Q: The target is a DNA-binding MarR family transcriptional regulator from Actinomycetes.

Target sequence: MSKESLTNSFLQTLYPLSAHLSARRTLSPGKLGVLRHLEGHGNSTTTELAAILHVSTQGISLAVRELERLGFVARIPDPEDRRRIRIELTDAGREGLAEELAAGHGWMDRALKDRLTEQERRDLEAIVPLLRKLGSESPRG

Starting binder: MSFDLESEEAKSELVDIILDLAHKYMVQAFKENGFKNKEEVVKYVREKFPDDSEDTELILRLFLQEFEFFSGFKDQ

Predicted starting complex, target first:
């Protein structure tokens, strides 16, 4: 119970913060996740994207269709199996991703300056490595 | 190993960490609760955030967008 209570308290803080960071974005976090993965790891199949992002292949297929309509991704033949399609980030997609990520940065800049003292910013700096650990692959599996 | 929030790179990383964590926990919530539709997601969010506030509306929008992505369900 205290372990769930701590988790719930953390999420009560995390979700409003994430919502504010996403408020001026035009793409959902999931679609942004697709673009970020393609930028960092190269082209991928929808099955690979679904596995990496922990979502259904149907969800990936719908997201890819919309991203392609926007010109942010393209379908290309898999060089190892021409019947398979890989998803590739376009130049427009790289620019769109950068714009979407930057939209939340402005809010964060203002929040840090307007809402936190110098000492509180330093306290936050000390917590970031803990946040990284929470976000990394869990050994509990 | 100092993390310096005055740098643009550090601020960008912090934003990425927060969004990645939120995404992971939302996906975990979807798997644990087995939501079948958007109405169940709405109920879950309103139980967790019972205020009728601007923050709750933003959180609900975020959850519904992620549920759409998670489930493959498209909402116009």
């Amino acid at each position: 119970m205290s372990k769930e209570s701590l988790t719930n308290s953390f999420l009560q803080t995390l979700y409003p913060l994430s919502a504010h960071l996403s408020a001026r974005r035009t793409l959902s976090p999931g679609k942004l996740g697709v673009l970020r993965h393609l930028e960092g790891h190269g082209n991928s199949t929808t099955t690979e994207l679904a596995a990496i992002l922990h979502v259904s292949t149907q969800g990936i297929s719908l997201a890819v269709r919309e991203l392609e309509r926007l010109g942010f991704v393209a379908r290309i033949p898999d060089p190892e199996d021409r019947r398979r399609i890989r998803i590739e980030l376009t130049d427009a997609g790289r620019e769109g991703l950068a714009e979407e990520l930057a939209a939340g940065h402005g809010w964060m800049d203002r929040a840090l300056k307007d809402r936190l003292t110098e000492q509180e910013r330093r306290d936050l700096e000390a917590i970031v490595p803990l946040l990284r650990k929470l976000g990394s692959e869990s050994p509990r599996g | 190993m100092s993390f310096d929030l005055e740098s643009e790179e550090a601020k960008s990383e912090l934003v990425d960490i927060i969004l990645d964590l939120a995404h992971k926990y939302m996906v975990q919530a979807f798997k644990e609760n087995g939501f079948k539709n958007k109405e169940e997601v709405v109920k879950y969010v309103r139980e967790k955030f019972p205020d009728d506030s601007e923050d709750t509306e933003l959180i609900l929008r975020l959850f519904l967008q992620e549920f759409e992505f998670f489930s493959g369900f498209k909402d116009q």

A: Every structure and outcome discussed here is a computational prediction, not a measurement.

Q: The first step edits the binder with L14I+L21E. How does it compare with the start?

A: It scores far below the start, which remains the reference, the best design so far. Binder Leu14 originally rests on target Met108, and binder Leu21 sits among target Leu14, Leu131, Leu134 and Gly135. The edited binder cannot be placed reliably, so its contacts are unknown. Burying a charge in that greasy patch is probably costly, though the two edits are not separated.

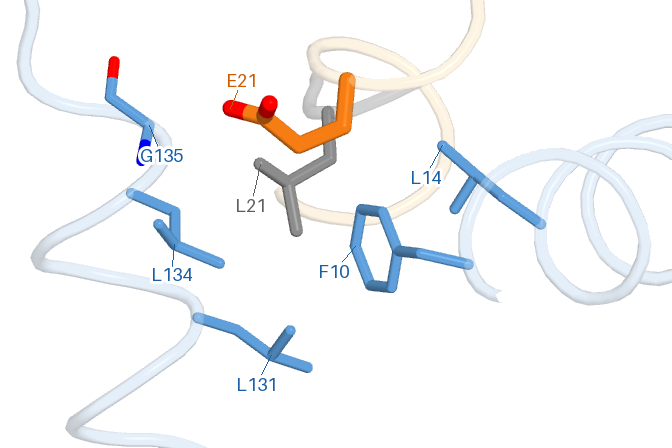
L21E, with the old side chain in gray, the new one in orange, and target Phe10, Leu14, Leu131 and Leu134 in blue. In every panel, a dashed line is a polar contact in that particular model; only those that persist from model to model count as bonds in the text.

Q: What about D16N+H23F, both in the first helix?

A: Predicted binding is improved, and this becomes the reference. Binder Asp16 only grazes target Arg36, whereas Asn16 lies against it and forms a hydrogen bond. Binder His23 has no steady partner, but Phe23 meets target Pro29, Gly30 and Leu53, a nonpolar surface suited to an aromatic ring. Either edit could account for the gain.

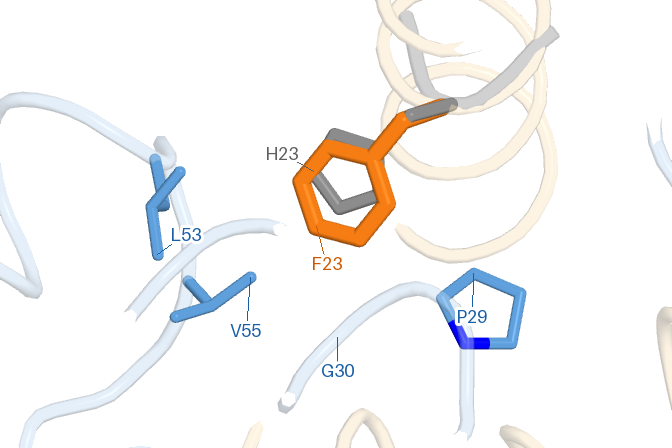
H23F beside target Pro29, Gly30, Leu53 and Val55.

Q: With those carried forward, what does L21I+E66T do?

A: Predicted binding is essentially unchanged, so the reference stays. Binder Ile21 keeps leucine's contacts with target Leu14, Leu134 and Gly135 and adds Phe10, suggesting that this patch accepts another aliphatic side chain. In the binder's third helix, Glu66 lies on target Pro29 and hydrogen-bonds to the Gly30 backbone, while the shorter Thr66 merely brushes Pro29. A gain and a loss may be cancelling.

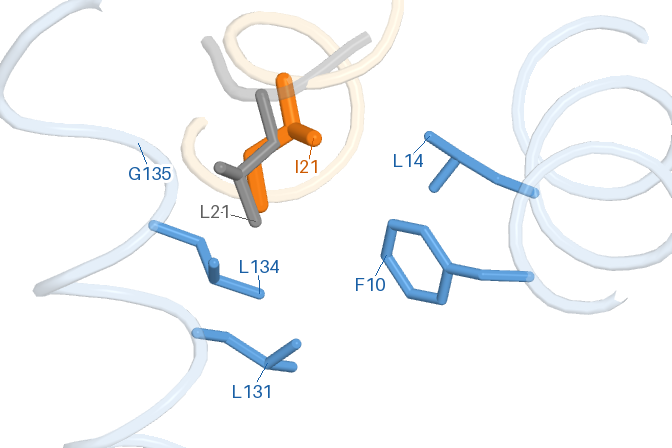
L21I among target Phe10, Leu14, Leu131, Leu134 and Gly135.

Q: And R61H+F73Q?

A: That design is inferior by the score and is dropped. Binder position 61 has no steady target contact as arginine or histidine. In the binder's tail, Phe73 leans on target Val55, whereas Gln73 only skims target Leu62. Losing that nonpolar contact may matter, as may an effect of His61 on the binder's own helix.

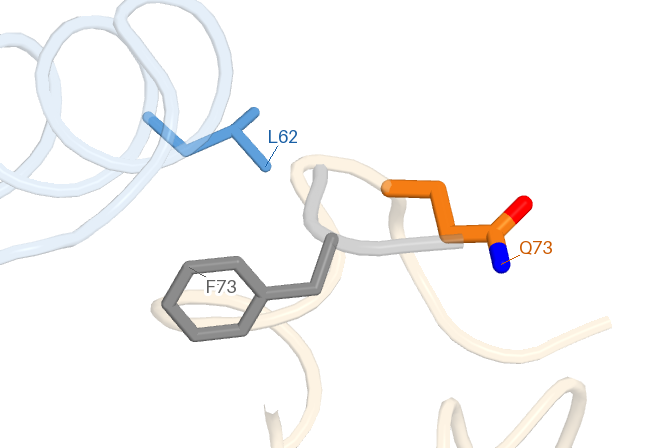
F73Q near target Leu62, with the old binder laid onto the new pose.

Q: How does K11L+S12E+V27L fare?

A: It is expected to be a stronger binder and becomes the reference. In the first helix, binder Lys11 touches target Leu112 and forms a salt bridge with Asp109; Leu11 trades these for packing along target His105, Met108 and Asp109. Binder Glu12 settles against His105, which serine hardly reaches. Binder Leu27 keeps valine's contact with target His54 and extends to Val55. Broader packing plausibly outweighs the lost salt bridge, but no single edit can take the credit.

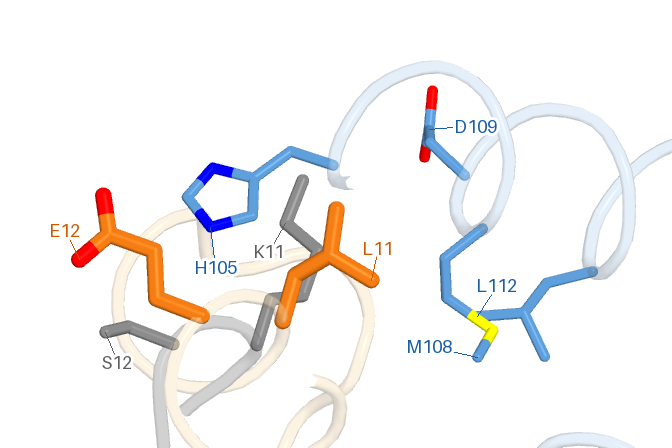
K11L+S12E beside target His105, Met108, Asp109 and Leu112.

Q: Building on that, what comes of F3V+F49Y+I59V?

A: Predicted binding is reduced, and the edits are discarded. Binder Phe3 covers target Glu125 and Val128, but Val3 holds only Glu125. In a binder loop, Tyr49 gains a hydrogen bond to the backbone of target Leu11 while losing phenylalanine's contact with Pro16. Binder Val59 touches target Tyr15 and Pro16, as isoleucine does. The first helix also loses contacts with target Tyr15 and Ser18, so the fit may be looser overall.

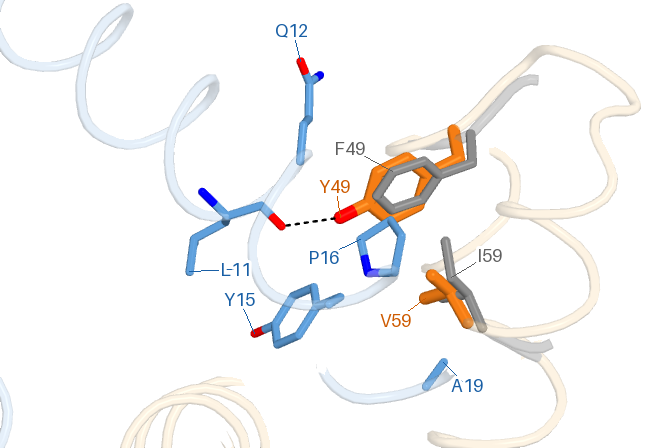
F49Y+I59V with target Leu11, Gln12, Tyr15, Pro16 and Ala19.

Q: What happens with F3V+K24P+K48Q?

A: It scores far below the reference. Here binder Val3 keeps both of phenylalanine's partners and adds a backbone hydrogen bond with target Glu125. However, Pro24 loses the bond from binder Lys24 to the backbone of target Leu134, and binder Gln48 loses the backbone bond that Lys48 makes to target Gln12. Proline lacks the amide hydrogen a helix needs, so distortion of the first helix is a likely cause.

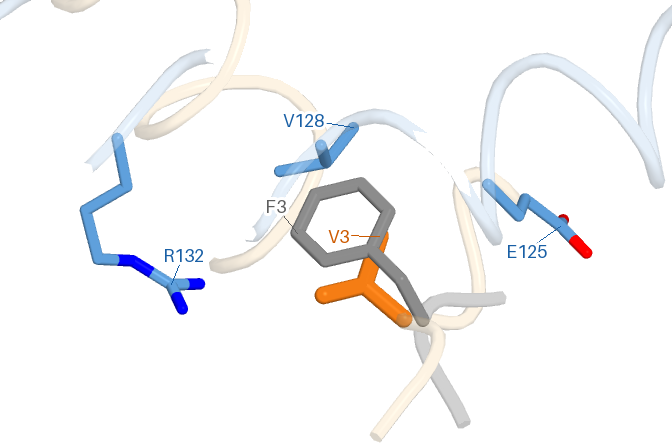
F3V near target Glu125, Val128 and Arg132.

Q: The next step is E13Q+K48V. What is the result?

A: A weaker binder is expected. The salt bridge from binder Glu13 to target Arg132 becomes a hydrogen bond from neutral Gln13. Binder Val48 retains the bond to target Gln12, which uses the binder's backbone. The lost charge pair is a reasonable suspect, although contacts between binder Leu27 and target Val55, and binder Phe49 and target Pro16, also disappear.

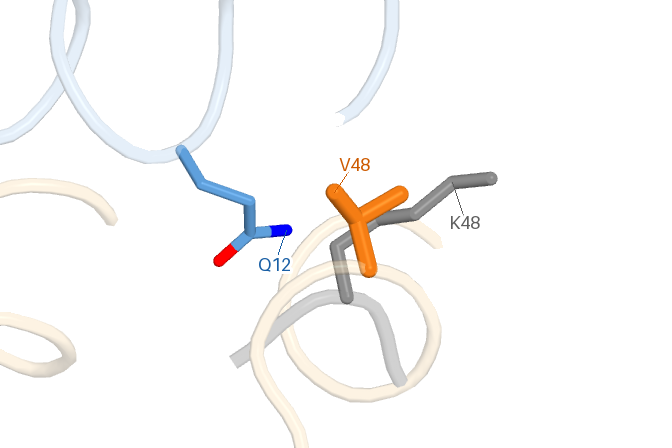
K48V next to target Gln12.

Q: How about F3V+L11K+F73E?

A: This scores below the reference. Binder Lys11 recovers its salt bridge with target Asp109 and its contact with Leu112, but gives up leucine's hold on His105 and Met108. Binder Val3 still meets target Glu125 and Val128, and position 73 only grazes target Leu62 before and after. The result fits a preference for leucine at binder position 11 without isolating it.

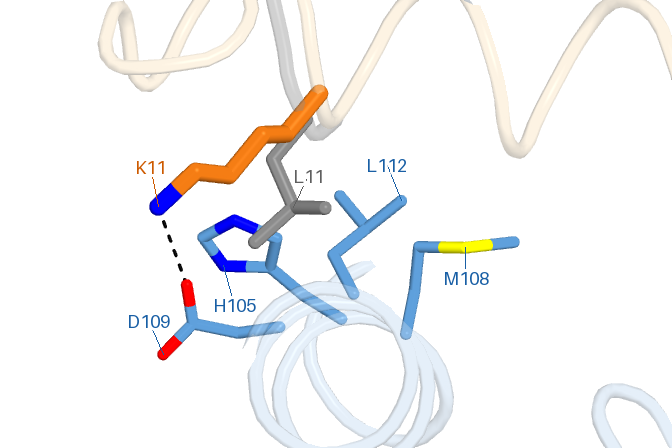
L11K beside target His105, Met108, Asp109 and Leu112.

Q: What does L5F+V15L+E66L give?

A: Predicted binding is greatly reduced. Binder Phe5 keeps leucine's partners, target Leu112, Leu124 and Glu125, and adds Arg121, but its backbone no longer bonds to Glu125. Binder Leu15 meets target Leu21, His105 and Met108, just as valine does. Binder Leu66 stays on target Pro29 but cannot replace glutamate's hydrogen bond to Gly30. Extra bulk may displace the first helix, which loses contacts with target Tyr15 and Ser18.

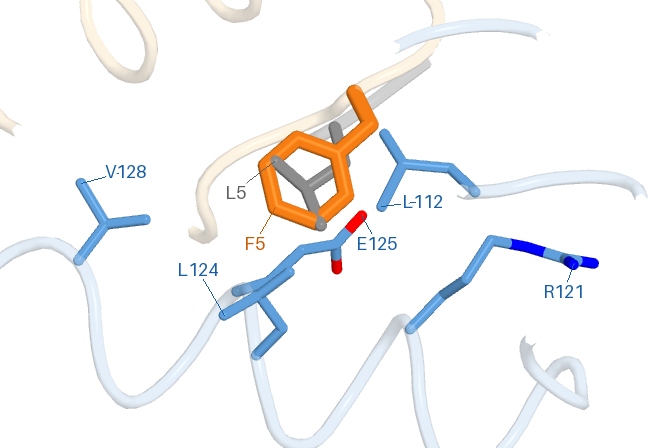
L5F among target Leu112, Arg121, Leu124, Glu125 and Val128.

Q: And the neighboring edits L21Y+A22S?

A: The design is far inferior by the score. Binder Tyr21 hydrogen-bonds to the backbones of target Leu131 and Gly135, but loses leucine's packing against Leu131. Binder Ala22 touches target Leu14 and Tyr15; Ser22 lets go of Leu14 and bonds to target Ser18. The new hydrogen bonds apparently do not repay the added bulk and polarity on this mostly hydrophobic face.

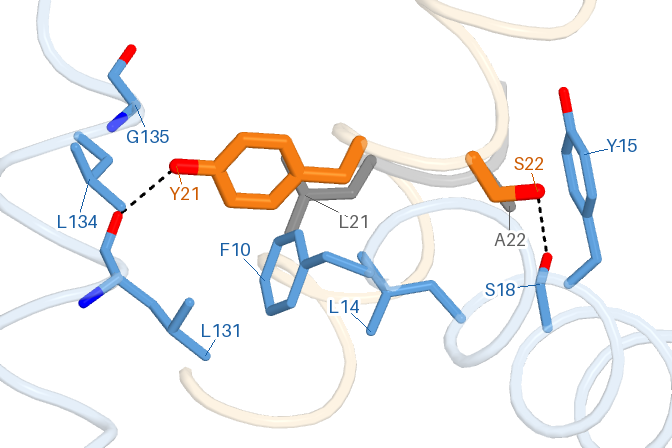
L21Y+A22S with target Leu14, Tyr15, Ser18, Leu131 and Gly135.

Q: Where does L14I+F23I+G72Y land?

A: Far below the reference in score. Binder Ile14 presses on target Leu124 and Val128, and binder Tyr72 on target Gln58, Gly59 and Leu62, all of which the old residues scarcely reach. Binder Ile23 keeps target Pro29 but loses the ring's contact with Gly30, while binder Leu27 and Lys31 lose their links to target Val55 and His54, respectively. Disturbing that region may cost more than the added contacts return.

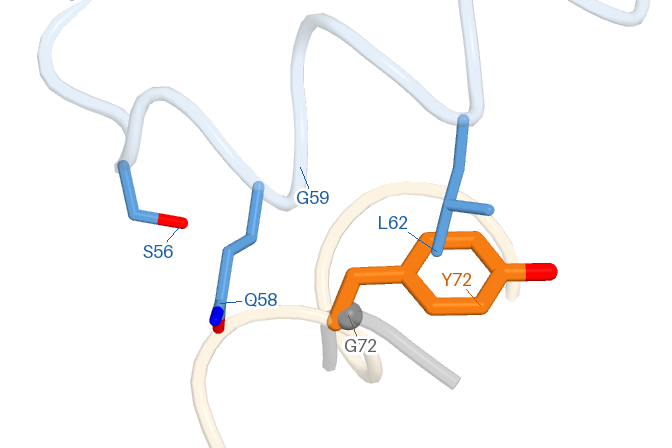
G72Y near target Ser56, Gln58, Gly59 and Leu62.

Q: What is predicted for V15R+L58Y?

A: A much weaker binder is expected. Binder Val15 nestles among target Leu21, His105 and Met108. Arg15 keeps Leu21 but abandons the other two for Leu101, bonding to its backbone. Binder Tyr58 adds target Pro16 to leucine's partners, Ala19 and His20. A long, charged side chain in a site that fits valine seems the likelier problem.

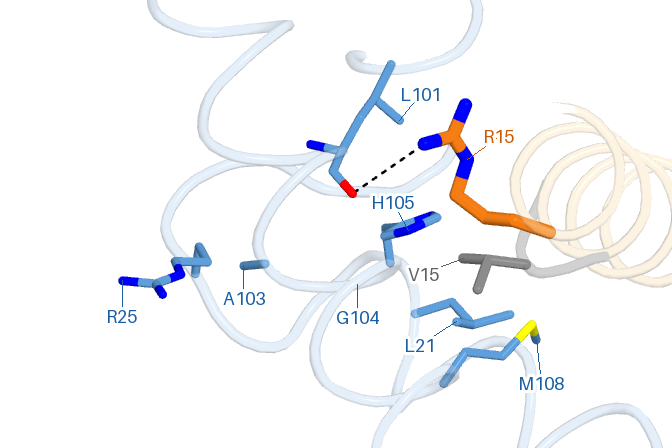
V15R with target Leu21, Arg25, Leu101, His105 and Met108.

Q: How does F49Y+E66L+G72R compare?

A: Predicted binding is sharply reduced. Binder Tyr49 covers target Gln12, Tyr15 and Pro16 as phenylalanine does, and binder Arg72, like glycine, makes only glancing contact. Binder Leu66 loses both the packing against target Pro29 and the bond to Gly30. That may contribute, along with losses at target Ser18, His54 and Val55, but the contacts do not clearly explain so large a drop.

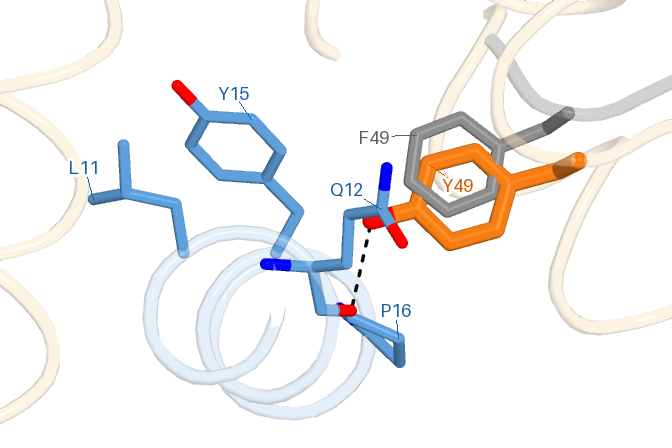
F49Y beside target Leu11, Gln12, Tyr15 and Pro16.

Q: What about F49Y+E66T?

A: It is inferior to the reference by the score. Binder Tyr49 retains the ring's contacts and adds hydrogen bonds to the backbones of target Leu11 and Gln12. Binder Thr66 loses the bond to target Gly30 and hardly reaches Pro29. Since E66T is tolerated alongside L21I, tyrosine may be the liability, but that earlier step has a different reference, and Ile21 could be compensating there.

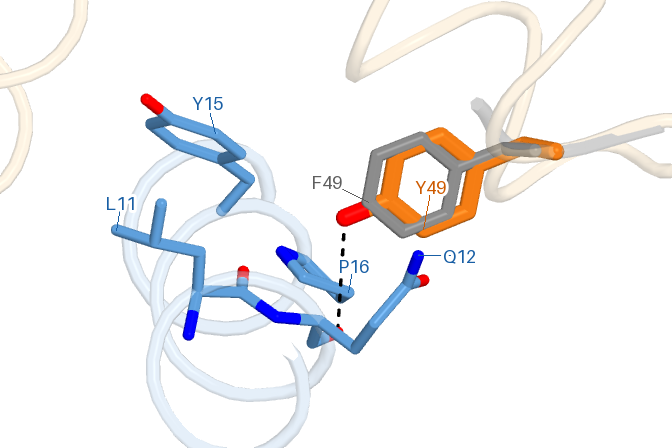
F49Y with target Leu11, Gln12, Tyr15 and Pro16 around it.

Q: How does I18E+Y25R+I59V fare?

A: It is expected to be a much weaker binder, so the reference stays. In the first helix, binder Ile18 lies against target Leu17, Ser18 and Leu21. Glu18 forms a salt bridge with target Arg25 and a side-chain hydrogen bond to Ser18, but leaves Leu17. Binder Tyr25 covers target Phe10, Leu11 and Tyr15, of which the new arginine keeps only Tyr15. Binder Val59 has the same partners as isoleucine. Placing two charges on a largely nonpolar surface probably costs more than the salt bridge supplies.

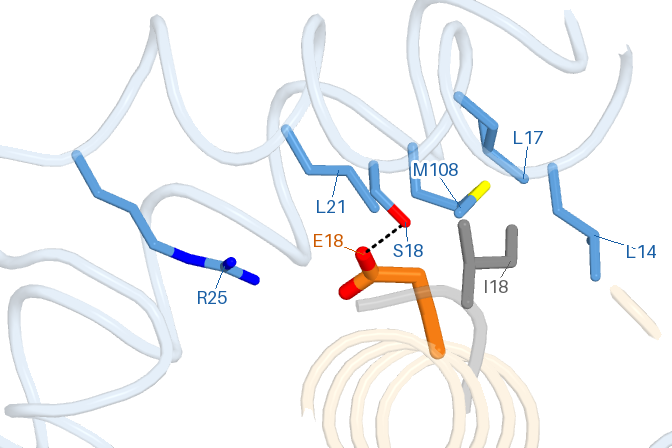
I18E among target Leu14, Leu17, Ser18, Leu21, Arg25 and Met108.

Q: Which design is best overall?

A: The one carrying D16N+H23F and K11L+S12E+V27L. It scores far above the start, and its interface is predicted with confidence.

Final binder: MSFDLESEEALEELVNIILDLAFKYMLQAFKENGFKNKEEVVKYVREKFPDDSEDTELILRLFLQEFEFFSGFKDQ

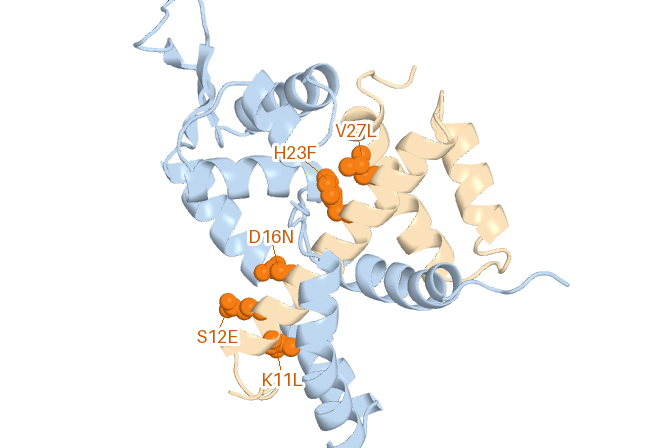
The whole final complex, with the target in pale blue, the binder in pale orange, and side chains that differ from the start as orange spheres.

Q: What does this target want from a binder?

A: The predictions favor a first helix with a closely fitted nonpolar face. Binder Val15, Ile18, Leu21, Ala22 and Tyr25 cover a surface that includes target Phe10, Leu14, Leu21, Met108 and Leu134. The favored residues are compact at binder positions 15 and 22 and aliphatic at 18 and 21. Around that core, the predictions favor leucines at 11 and 27, an aromatic ring at 23, and polar Glu12 and Asn16, though these are supported only as groups.

Elsewhere, the best model keeps binder Phe3 and Leu5 against target Glu125 and its nonpolar neighbors, binder Phe49 and Ile59 on target Tyr15 and Pro16, and the unedited binder Phe69 among target Val34, Val55 and Ile60. Its polar links include salt bridges from binder Glu13 and Asp20 to target Arg132 and Arg36, respectively, and the bond from binder Glu66 to target Gly30.

The predictions disfavor designs that put charge or extra bulk on the nonpolar face, proline in the first helix, tyrosine at 49 or leucine at 66. New hydrogen bonds and salt bridges appear to be poor compensation for disturbed hydrophobic packing.